The target is a GUN4-like domain-containing protein from Nostocales.

Target sequence: MWFWEEDSIESEILKKYERALVAIGVNLSQEEVQNALEICTSGLEDALRRTIEYVLWLHENNRDIFPNAILIRALQEQWQPVAWRDEYLELPMLQSPGQRWWNAAAKMWGDDLRNRLVADVFYDNGQEFIKFSNGKELVVETAWRWEWERVLKYATI

Starting minibinder: MRALSREDLRDLLLELAAEDPENREEFLRLYRIYQASRGRTGYAFIQRVREALERARRRREERRRQ

Folding the sequences together gives this model.
Amino acid sequence: MWFWEEDSIESEILKKYERALVAIGVNLSQEEVQNALEICTSGLEDALRRTIEYVLWLHENNRDIFPNAILIRALQEQWQPVAWRDEYLELPMLQSPGQRWWNAAAKMWGDDLRNRLVADVFYDNGQEFIKFSNGKELVVETAWRWEWERVLKYATI
Amino acid sequence: MRALSREDLRDLLLELAAEDPENREEFLRLYRIYQASRGRTGYAFIQRVREALERARRRREERRRQ
């Protein structure tokens, strides 16, 4: 991905699936998860895809879900996806609160105004933050509790 | 393959702002965001860059066919 600034192709793959992994309960800060990701030099995307597929199946079948353990096993055993579709990443279950907020802001304000007011939405230490163009930040959970008019004033002042 | 450096992405956004006047404001906004973030970008910023690049590519192709 020549316009992305991370150190590796693996970082770009992780960014693609990051919000889905967090949404299903993966703790990307956990040491054991980090070690499994760093050791995995091939088949990373397939293991991430299969992890998400398997969690979706467990959820549909009302099974207990242990997402960190599933991801670690998928990476170590080099699991392969069965019937992966990129459309899975748009499922509500796989949207983080920050992604849902980003999309809701577009519906509320329109794409152009959202893009003018919101610089980014990102993860930091297991939490999601909105960075506004005026330099202010807001925790996504707080943004969901505020009225949209309050968020708009915060973003424009 | 190695990802572009943060200076390379910054320079690309400025170049695209100059070359694609119909998206100039968005490219300049992305440039300012990228500069202020010191290269620390999240998923919403990346999505915006991809969408803006795709619009620029489509517009260039349309001009060639006219």
């Amino acid at each position: 991905m020549w316009f992305w600034e991370e150190d590796s192709i693996e970082s770009e793959i992780l960014k693609k699936y990051e919000r889905a992994l967090v949404a299903i309960g993966v703790n990307l800060s956990q040491e054991e998860v980090q070690n499994a990701l760093e050791i995995c030099t091939s088949g990373l995307e397939d293991a991430l895809r299969r992890t998400i597929e398997y969690v979706l199946w467990l959820h549909e079948n009302n099974r207990d879900i242990f997402p960190n353990a599933i991801l670690i096993r998928a990476l170590q055993e080099q699991w392969q996806p069965v019937a992966w579709r990129d459309e899975y990443l748009e499922l509500p279950m796989l949207q983080s609160p920050g992604q849902r907020w980003w999309n809701a802001a577009a519906k509320m304000w329109g794409d152009d105004l959202r893009n003018r007011l919101v610089a980014d939405v990102f993860y930091d230490n297991g939490q999601e933050f909105i960075k506004f163009s005026n330099g202010k930040e807001l925790v996504v959970e707080t943004a969901w509790r505020w009225e949209w008019e309050r968020v708009l004033k915060y973003a424009t002042i | 393959m190695r990802a572009l450096s943060r200076e390379d992405l910054r320079d690309l956004l400025l170049e695209l702002a100059a070359e694609d006047p119909e998206n100039r404001e968005e490219f300049l906004r992305l440039y300012r965001i990228y500069q202020a973030s010191r290269g620390r970008t999240g998923y919403a910023f990346i999505q915006r860059v991809r969408e803006a690049l795709e619009r620029a590519r489509r517009r260039r192709e349309e001009r060639r066919r006219q």

All structures and binding outcomes described here come from computation, and none from experiment.

## Step 1: R6H, F45I

Binder R6 forms a salt bridge with target E6, while F45, in the binder's third helix, rests against target D120 and hydrogen-bonds to it through the backbone. Introducing R6H and F45I sharply decreases the predicted affinity, and the starting design remains the incumbent. No reliable complex emerges. Isoleucine branches close to the backbone and may disturb the fit at D120, but its effect cannot be separated from that of the histidine.

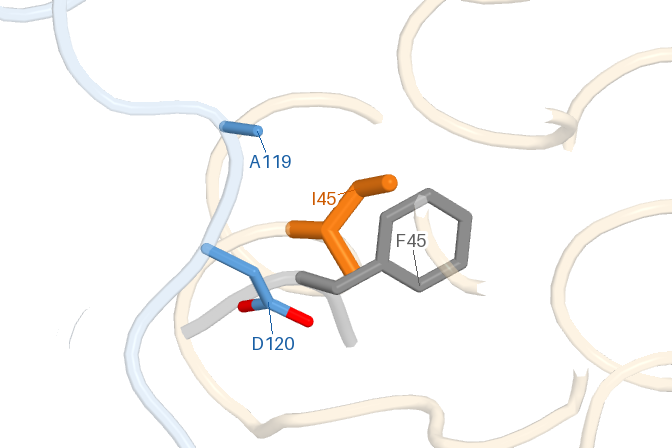
F45I beside target A119 and D120, with the old side chain gray, the new one orange and target residues blue. These views use one predicted model apiece and draw its polar contacts as dashes; the text counts only contacts that most of the models share.

## Step 2: L4M, Q35E, E51Q

Loop residue L4 lies against target F3, while the binder's helical Q35 and E51 have no lasting partners. If the binder takes on L4M, Q35E and E51Q, its engagement will likely be preserved, and the incumbent stays. M4 leans on target W2, and the other two remain free. Trading one aromatic neighbor for another plausibly changes little.

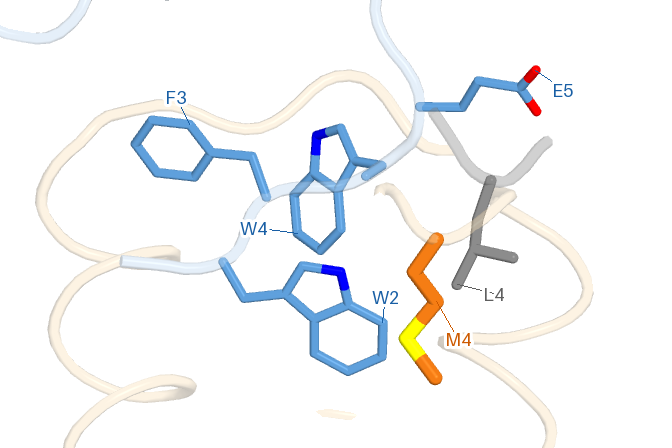
L4M with target W2, F3, W4 and E5.

## Step 3: A3G, T41V, Y43F

In the binder's loops, A3 grazes target E5, and T41 grazes target K15 and D120. Y43, in the third helix, lies against target G98, Q99 and V121 to Y123, hydrogen-bonding to E128 and the backbones of Q99 and V121. Together, A3G, T41V and Y43F make predicted binding stronger, and the variant becomes the incumbent.

The binder shifts. F43 loses the bonds to Q99 and E128, keeps the backbone pairing with V121, and now also meets target R19 and W102. G3 is free, and V41 brushes D120. Binder Q47 gains a hydrogen bond to W102, and R48 one to the target's A119 backbone. The new seating may explain the gain, though no single substitution can claim it.

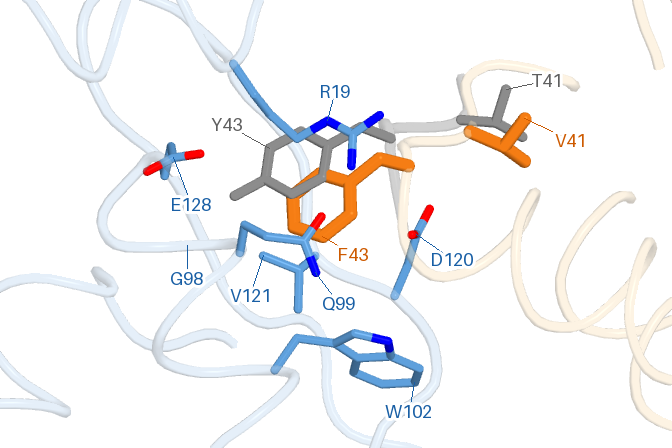
Y43F and T41V with target R19, G98, Q99, W102, D120, V121 and E128.

## Step 4: S5G, F45L, R48K

Binder S5 is unengaged, and F45 sits on target D120. R48, in the third helix, lies against target W102 and N115 and hydrogen-bonds to the backbones of N115, V118 and A119. Introducing S5G, F45L and R48K leaves the predicted affinity essentially unchanged, so the incumbent stands.

L45 and K48 reproduce the old contacts, G5 skims target E6 and D7, and the binder's V41 backbone bonds to target K15. Position 45 apparently needs no ring, and lysine can supply arginine's reach and hydrogen bonding.

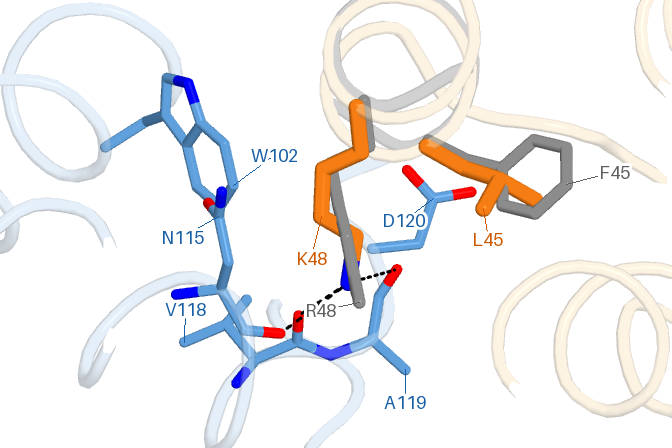
R48K and F45L with target W102, N115, V118, A119 and D120.

## Step 5: R6L, L28F, A44G

Binder R6 pairs with target E6, and L28, in the second helix, has no partner. A44 nestles against target W102, D120 and V121, its backbone bonded to D120. With R6L, L28F and A44G, engagement will likely be impaired, and the incumbent is kept.

The binder shifts, and neither L6 nor F28 holds on to the target. G44 bonds through its backbone to D120 and V121 but loses alanine's packing. The missing methyl group is a plausible cause, since it leaves a gap and glycine also destabilizes helices.

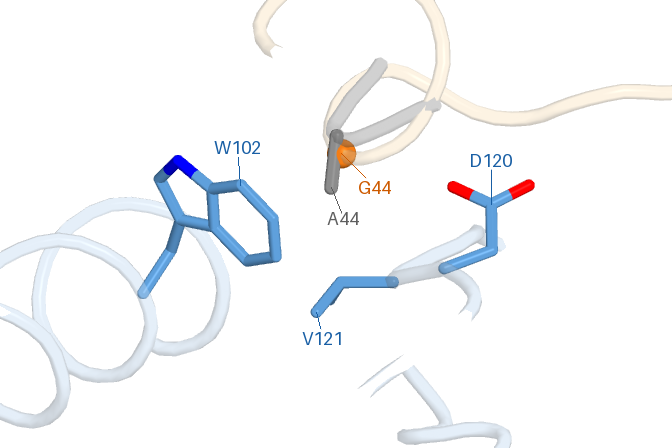
A44G with target W102, D120 and V121.

## Step 6: I33W, F43N

I33, in the binder's second helix, covers target A119, and F43 sits among target R19, G98, Q99, W102 and V121. The pair I33W and F43N makes predicted binding much weaker and is discarded. The model finds no convincing arrangement. Tryptophan may crowd A119, and small, polar asparagine probably cannot replace the ring's broad surface.

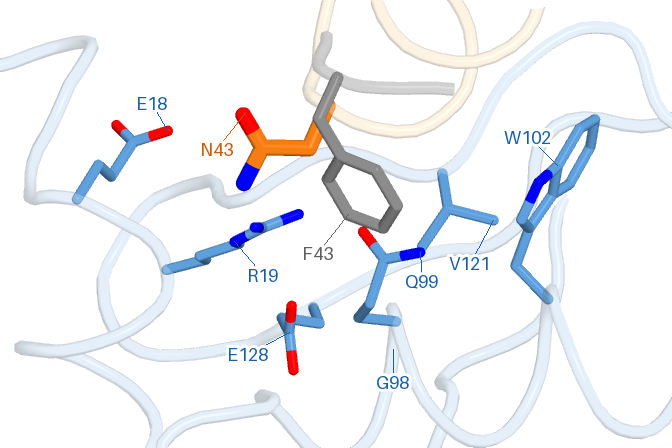
F43N with target E18, R19, G98, Q99, W102, V121 and E128.

## Step 7: S5D, R40M, F43M

In the binder's loops, S5 is free and R40 brushes target D124, while F43 fills its site beside target W102 and V121. Introducing S5D, R40M and F43M greatly decreases the predicted affinity, leaving the incumbent in place. No dependable complex forms in the model. Methionine is hydrophobic but not flat, so shape may matter at 43, although added negative charge near the target's acidic N-terminal stretch could also contribute.

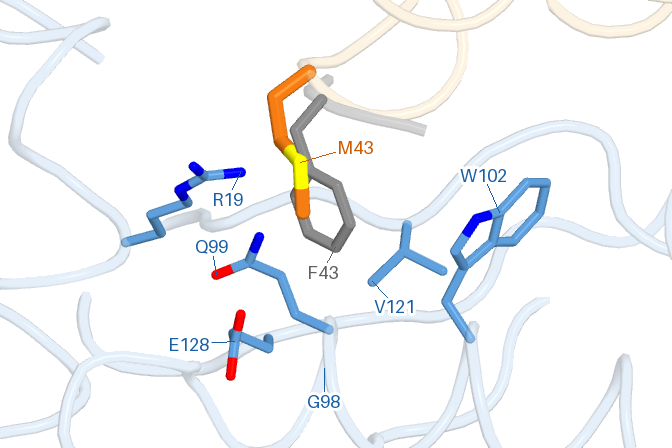
F43M with target R19, G98, Q99, W102, V121 and E128.

## Step 8: R6H, R40Y, A44R

Binder R6 pairs with target E6, R40 skims target D124, and A44 tucks against target W102, D120 and V121. If the binder takes on R6H, R40Y and A44R, its engagement will likely be severely impaired, so none is retained. The binder's placement becomes uncertain. Arginine is probably too large for alanine's space, though R6H, shared with step 1, is also a suspect.

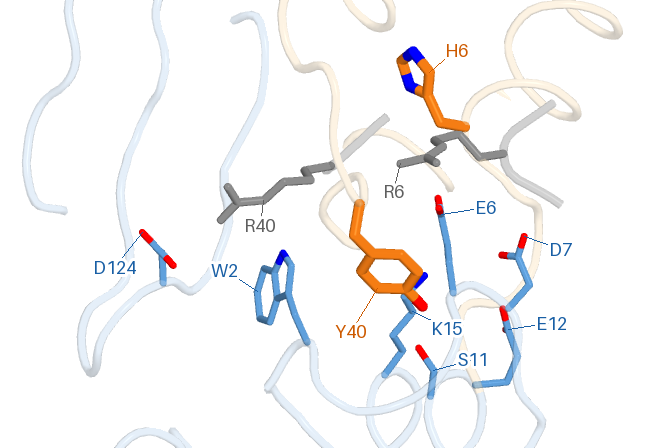
R40Y and R6H, overlaid on the earlier design's pose, with target W2, E6, D7, S11, E12, K15 and D124.

## Step 9: L9M, I46Y, Q47D

Binder L9, in the first helix, and I46, in the third, make no lasting contact, while Q47 hydrogen-bonds to target W102. The combination of L9M, I46Y and Q47D makes predicted binding stronger and gives a new incumbent.

Y46 lies against target K15 and hydrogen-bonds to it, D47 forms a salt bridge with target R19, and M9 stays free. An aromatic hydroxyl and a carboxylate both suit these basic residues on a target helix, which may account for the joint gain.

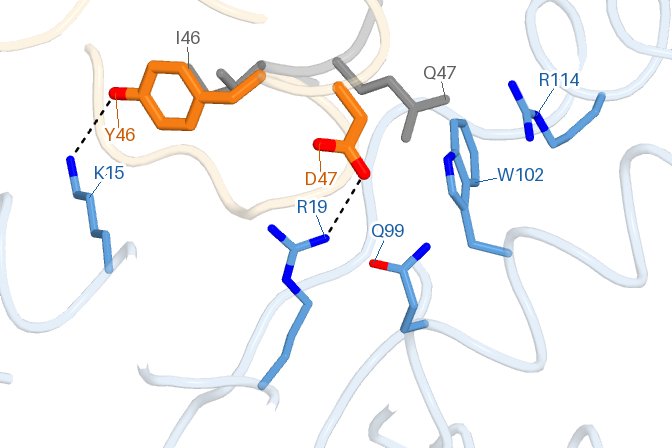
Q47D and I46Y with target K15, R19, Q99, W102 and R114.

## Step 10: R29A, I33V, E51R

In the binder's second helix, R29 grazes target N115 and R116, and I33 covers target A119. Binder E51 now has a salt bridge with target R114. Introducing R29A, I33V and E51R decreases the predicted affinity, and the incumbent holds.

A29 loses contact, V33 still meets A119, and R51 brings a positive charge close to R114. Binder Y46 loses its hydrogen bond to target K15, while D47 trades its bridge with target R19 for a bond to W102. Repulsion from R114 is a likely contributor.

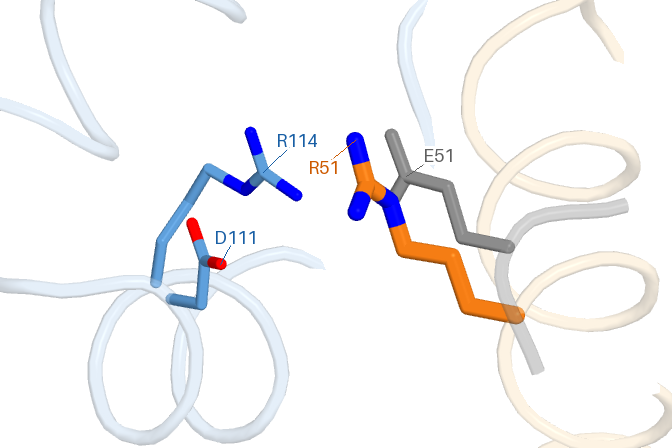
E51R with target D111 and R114.

## Step 11: G3A, F43Y

Binder G3 lightly touches target E12, and F43 occupies the site between target R19, W102 and V121. If the binder takes on G3A and F43Y, both returns to starting residues, its engagement will likely be preserved. The incumbent stays.

A3 rests on target D7 and E12. Y43 regains its hydrogen bonds to target E128 and the Q99 backbone but no longer packs against W102. Either ring seems to serve, which cautions against crediting step 3 to removal of the hydroxyl.

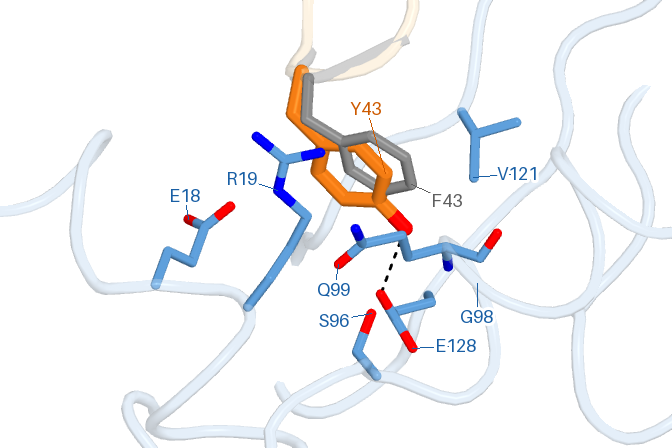
F43Y with target E18, R19, S96, G98, Q99, V121 and E128.

## Step 12: V41N, G42H, R48N

In the loop before the binder's third helix, V41 skims target D120 and G42 bonds to it through the backbone. Binder R48 reaches past target W102 to the backbones of N115, V118 and A119. Together, V41N, G42H and R48N make predicted binding far weaker and are dropped. No trustworthy structure of the complex results. The loop may need glycine's flexibility, and asparagine may be too short at 48.

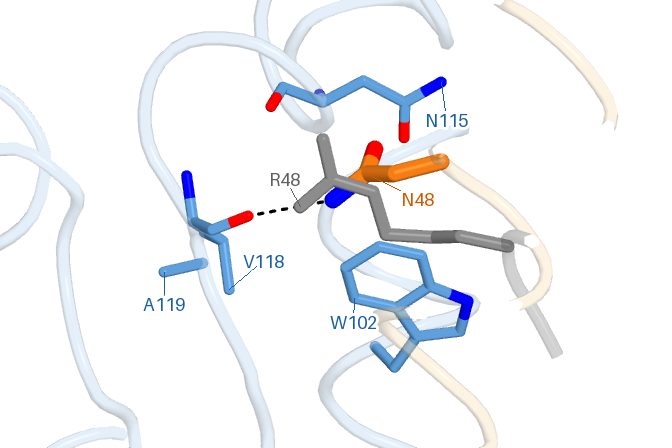
R48N with target W102, N115, V118 and A119.

## Step 13: Y46M, D47E, E51D

Along the binder's third helix, Y46, D47 and E51 engage target K15, R19 and R114, respectively. Introducing Y46M, D47E and E51D leaves the predicted affinity about the same, and the incumbent continues.

M46 and D51 have no steady partners, while E47 lies against target W102 and hydrogen-bonds to it. That contact may offset the losses, or the exposed polar pairings may be worth little. Either way, those of step 9 appear replaceable.

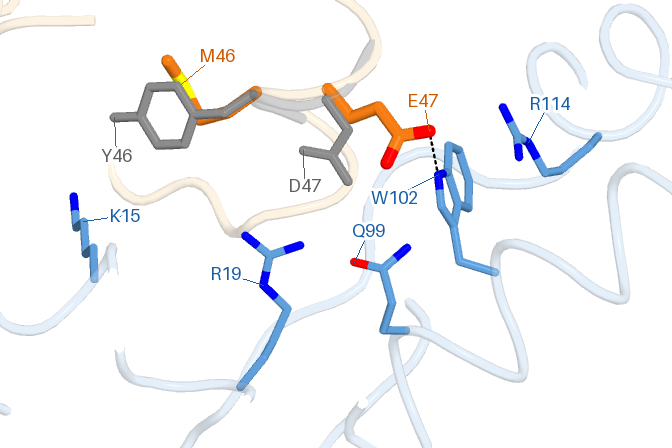
D47E and Y46M with target K15, R19, Q99, W102 and R114.

## Step 14: R2E, E15R, L16M

Binder loop residue R2 rests on target E12, while E15 and L16, in the binder's first helix, are unengaged. With R2E, E15R and L16M, engagement will likely be enhanced, and this design becomes the incumbent.

E2 only brushes target E12 and K15, R15 and M16 remain free, and binder E51 comes close to the like-charged target D111. These contacts do not explain the improvement.

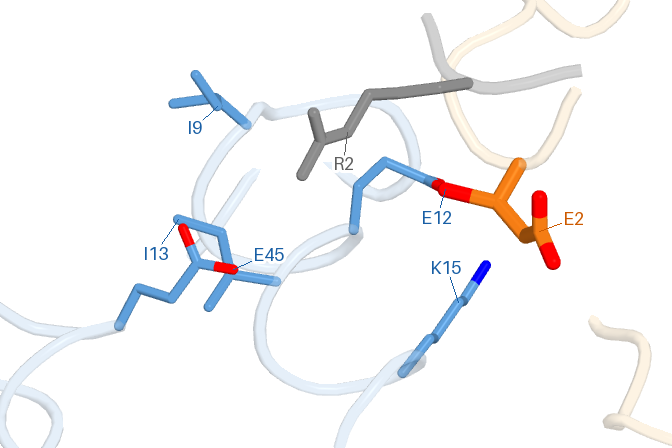
R2E with target I9, E12, I13, K15 and E45.

## Step 15: R6Y, R48Q

Binder R6 bridges to target E6. R48 lies against target W102 and N115, bonding to the backbones of N115, V118 and A119. The pair R6Y and R48Q makes predicted binding stronger and is carried into a new incumbent.

Y6 has no lasting contact, so the salt bridge is dispensable and its loss is unlikely to explain earlier setbacks alone. Q48 keeps the packing and the bond to A119. Binder R29 gains a hydrogen bond to the N115 backbone as binder E26 loses one to N115. Glutamine may retain enough reach while avoiding a buried charge, but its effect is not isolated.

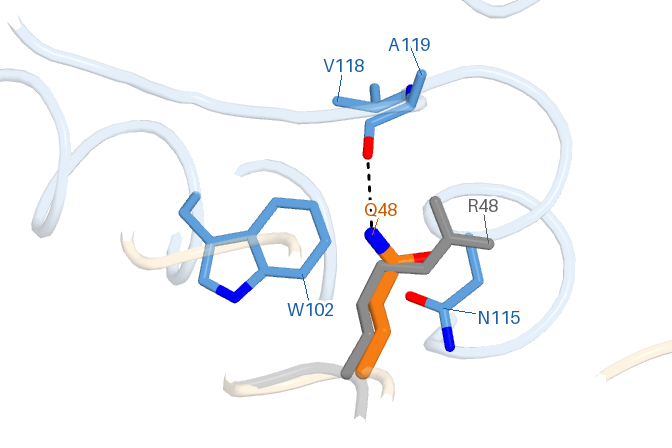
R48Q with target W102, N115, V118 and A119.

## Step 16: L4W, I33M, A44D

Binder L4 grazes target D7, I33 covers target A119, and A44 fits against target W102, D120 and V121. Introducing L4W, I33M and A44D steeply decreases the predicted affinity, and the incumbent is unchanged. The model cannot place the binder reliably. Aspartate at 44 is a likely cause, as it would force a negative charge into a tight space beside D120.

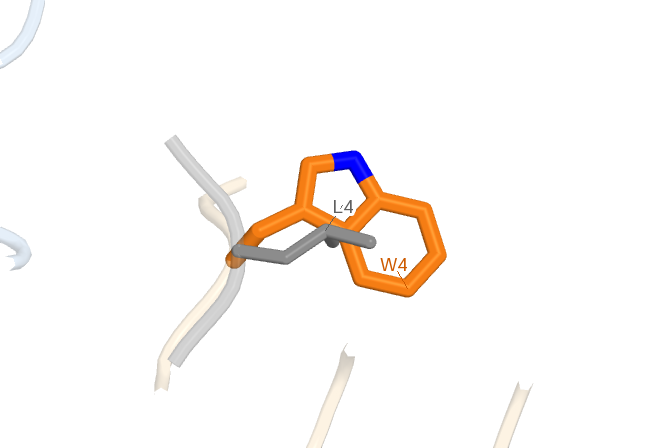
L4W overlaid on the earlier design's pose, with no target residue near enough to draw.

## Step 17: R38K, G42S, F43L

Binder loop residue R38 skims target E6, the G42 backbone bonds to target D120, and F43 lies among target R19, G98, Q99, W102 and V121. If the binder takes on R38K, G42S and F43L, its engagement will likely be badly impaired, so the incumbent is retained. No credible complex appears. Serine may constrain the loop and leucine may underfill the ring's site, and either could be responsible.

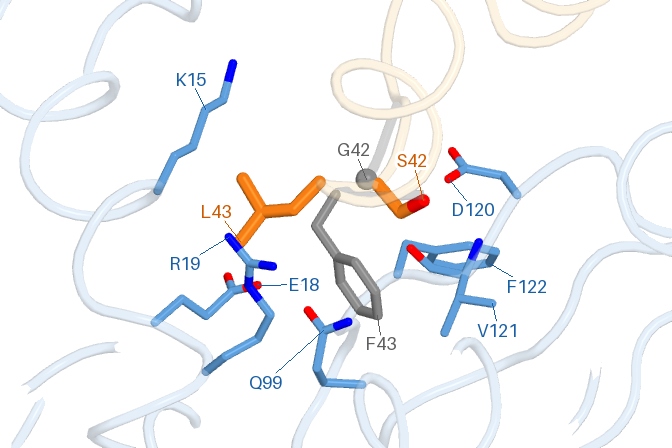
F43L and G42S, overlaid on the earlier design's pose, with target K15, E18, R19, Q99, D120, V121 and F122.

## What the predictions favor

The best design is that of step 15, which also carries the substitutions of steps 3, 9 and 14. Its interface is modelled with confidence, and its predicted binding is far stronger than that of the starting design.

Final sequence: MEGLSYEDMRDLLLRMAAEDPENREEFLRLYRIYQASRGRVGFAFYDQVREALERARRRREERRRQ

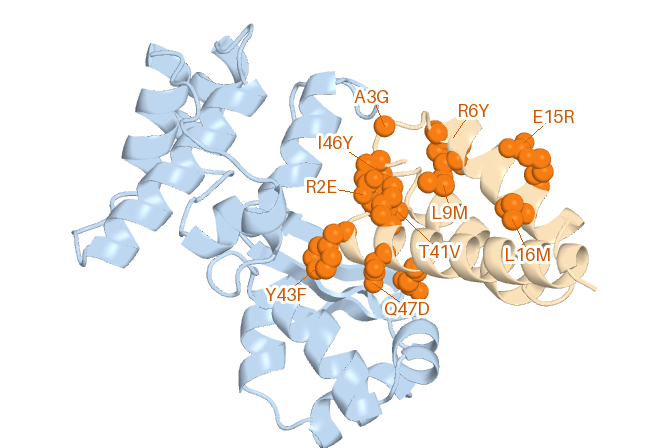
The whole final complex, with the target pale blue, the binder pale orange and side chains that differ from the start as orange spheres.

Binder positions 42 to 45 carry the center of the interface, their backbone hydrogen-bonding to D120 and V121 on a target strand. The predictions favor glycine at 42, phenylalanine or tyrosine at 43, alanine against target W102 at 44, and phenylalanine or leucine at 45. Position 48 suits a long hydrogen-bond donor that reaches the target's A119 backbone, such as glutamine, arginine or lysine, and isoleucine at 33 covers A119.

The rim is more forgiving. Tyrosine at binder 46 meets target K15, an acid at 47 meets target R19 or W102, and glutamate at 51 pairs with target R114, though none of these pairings appears essential.

Because substitutions came in groups, the warnings are inferences. The predictions argue against replacing G42, losing the ring at 43, making 44 smaller, larger or charged, exchanging I33, shortening 48 to asparagine, or placing a positive charge at 51 opposite target R114.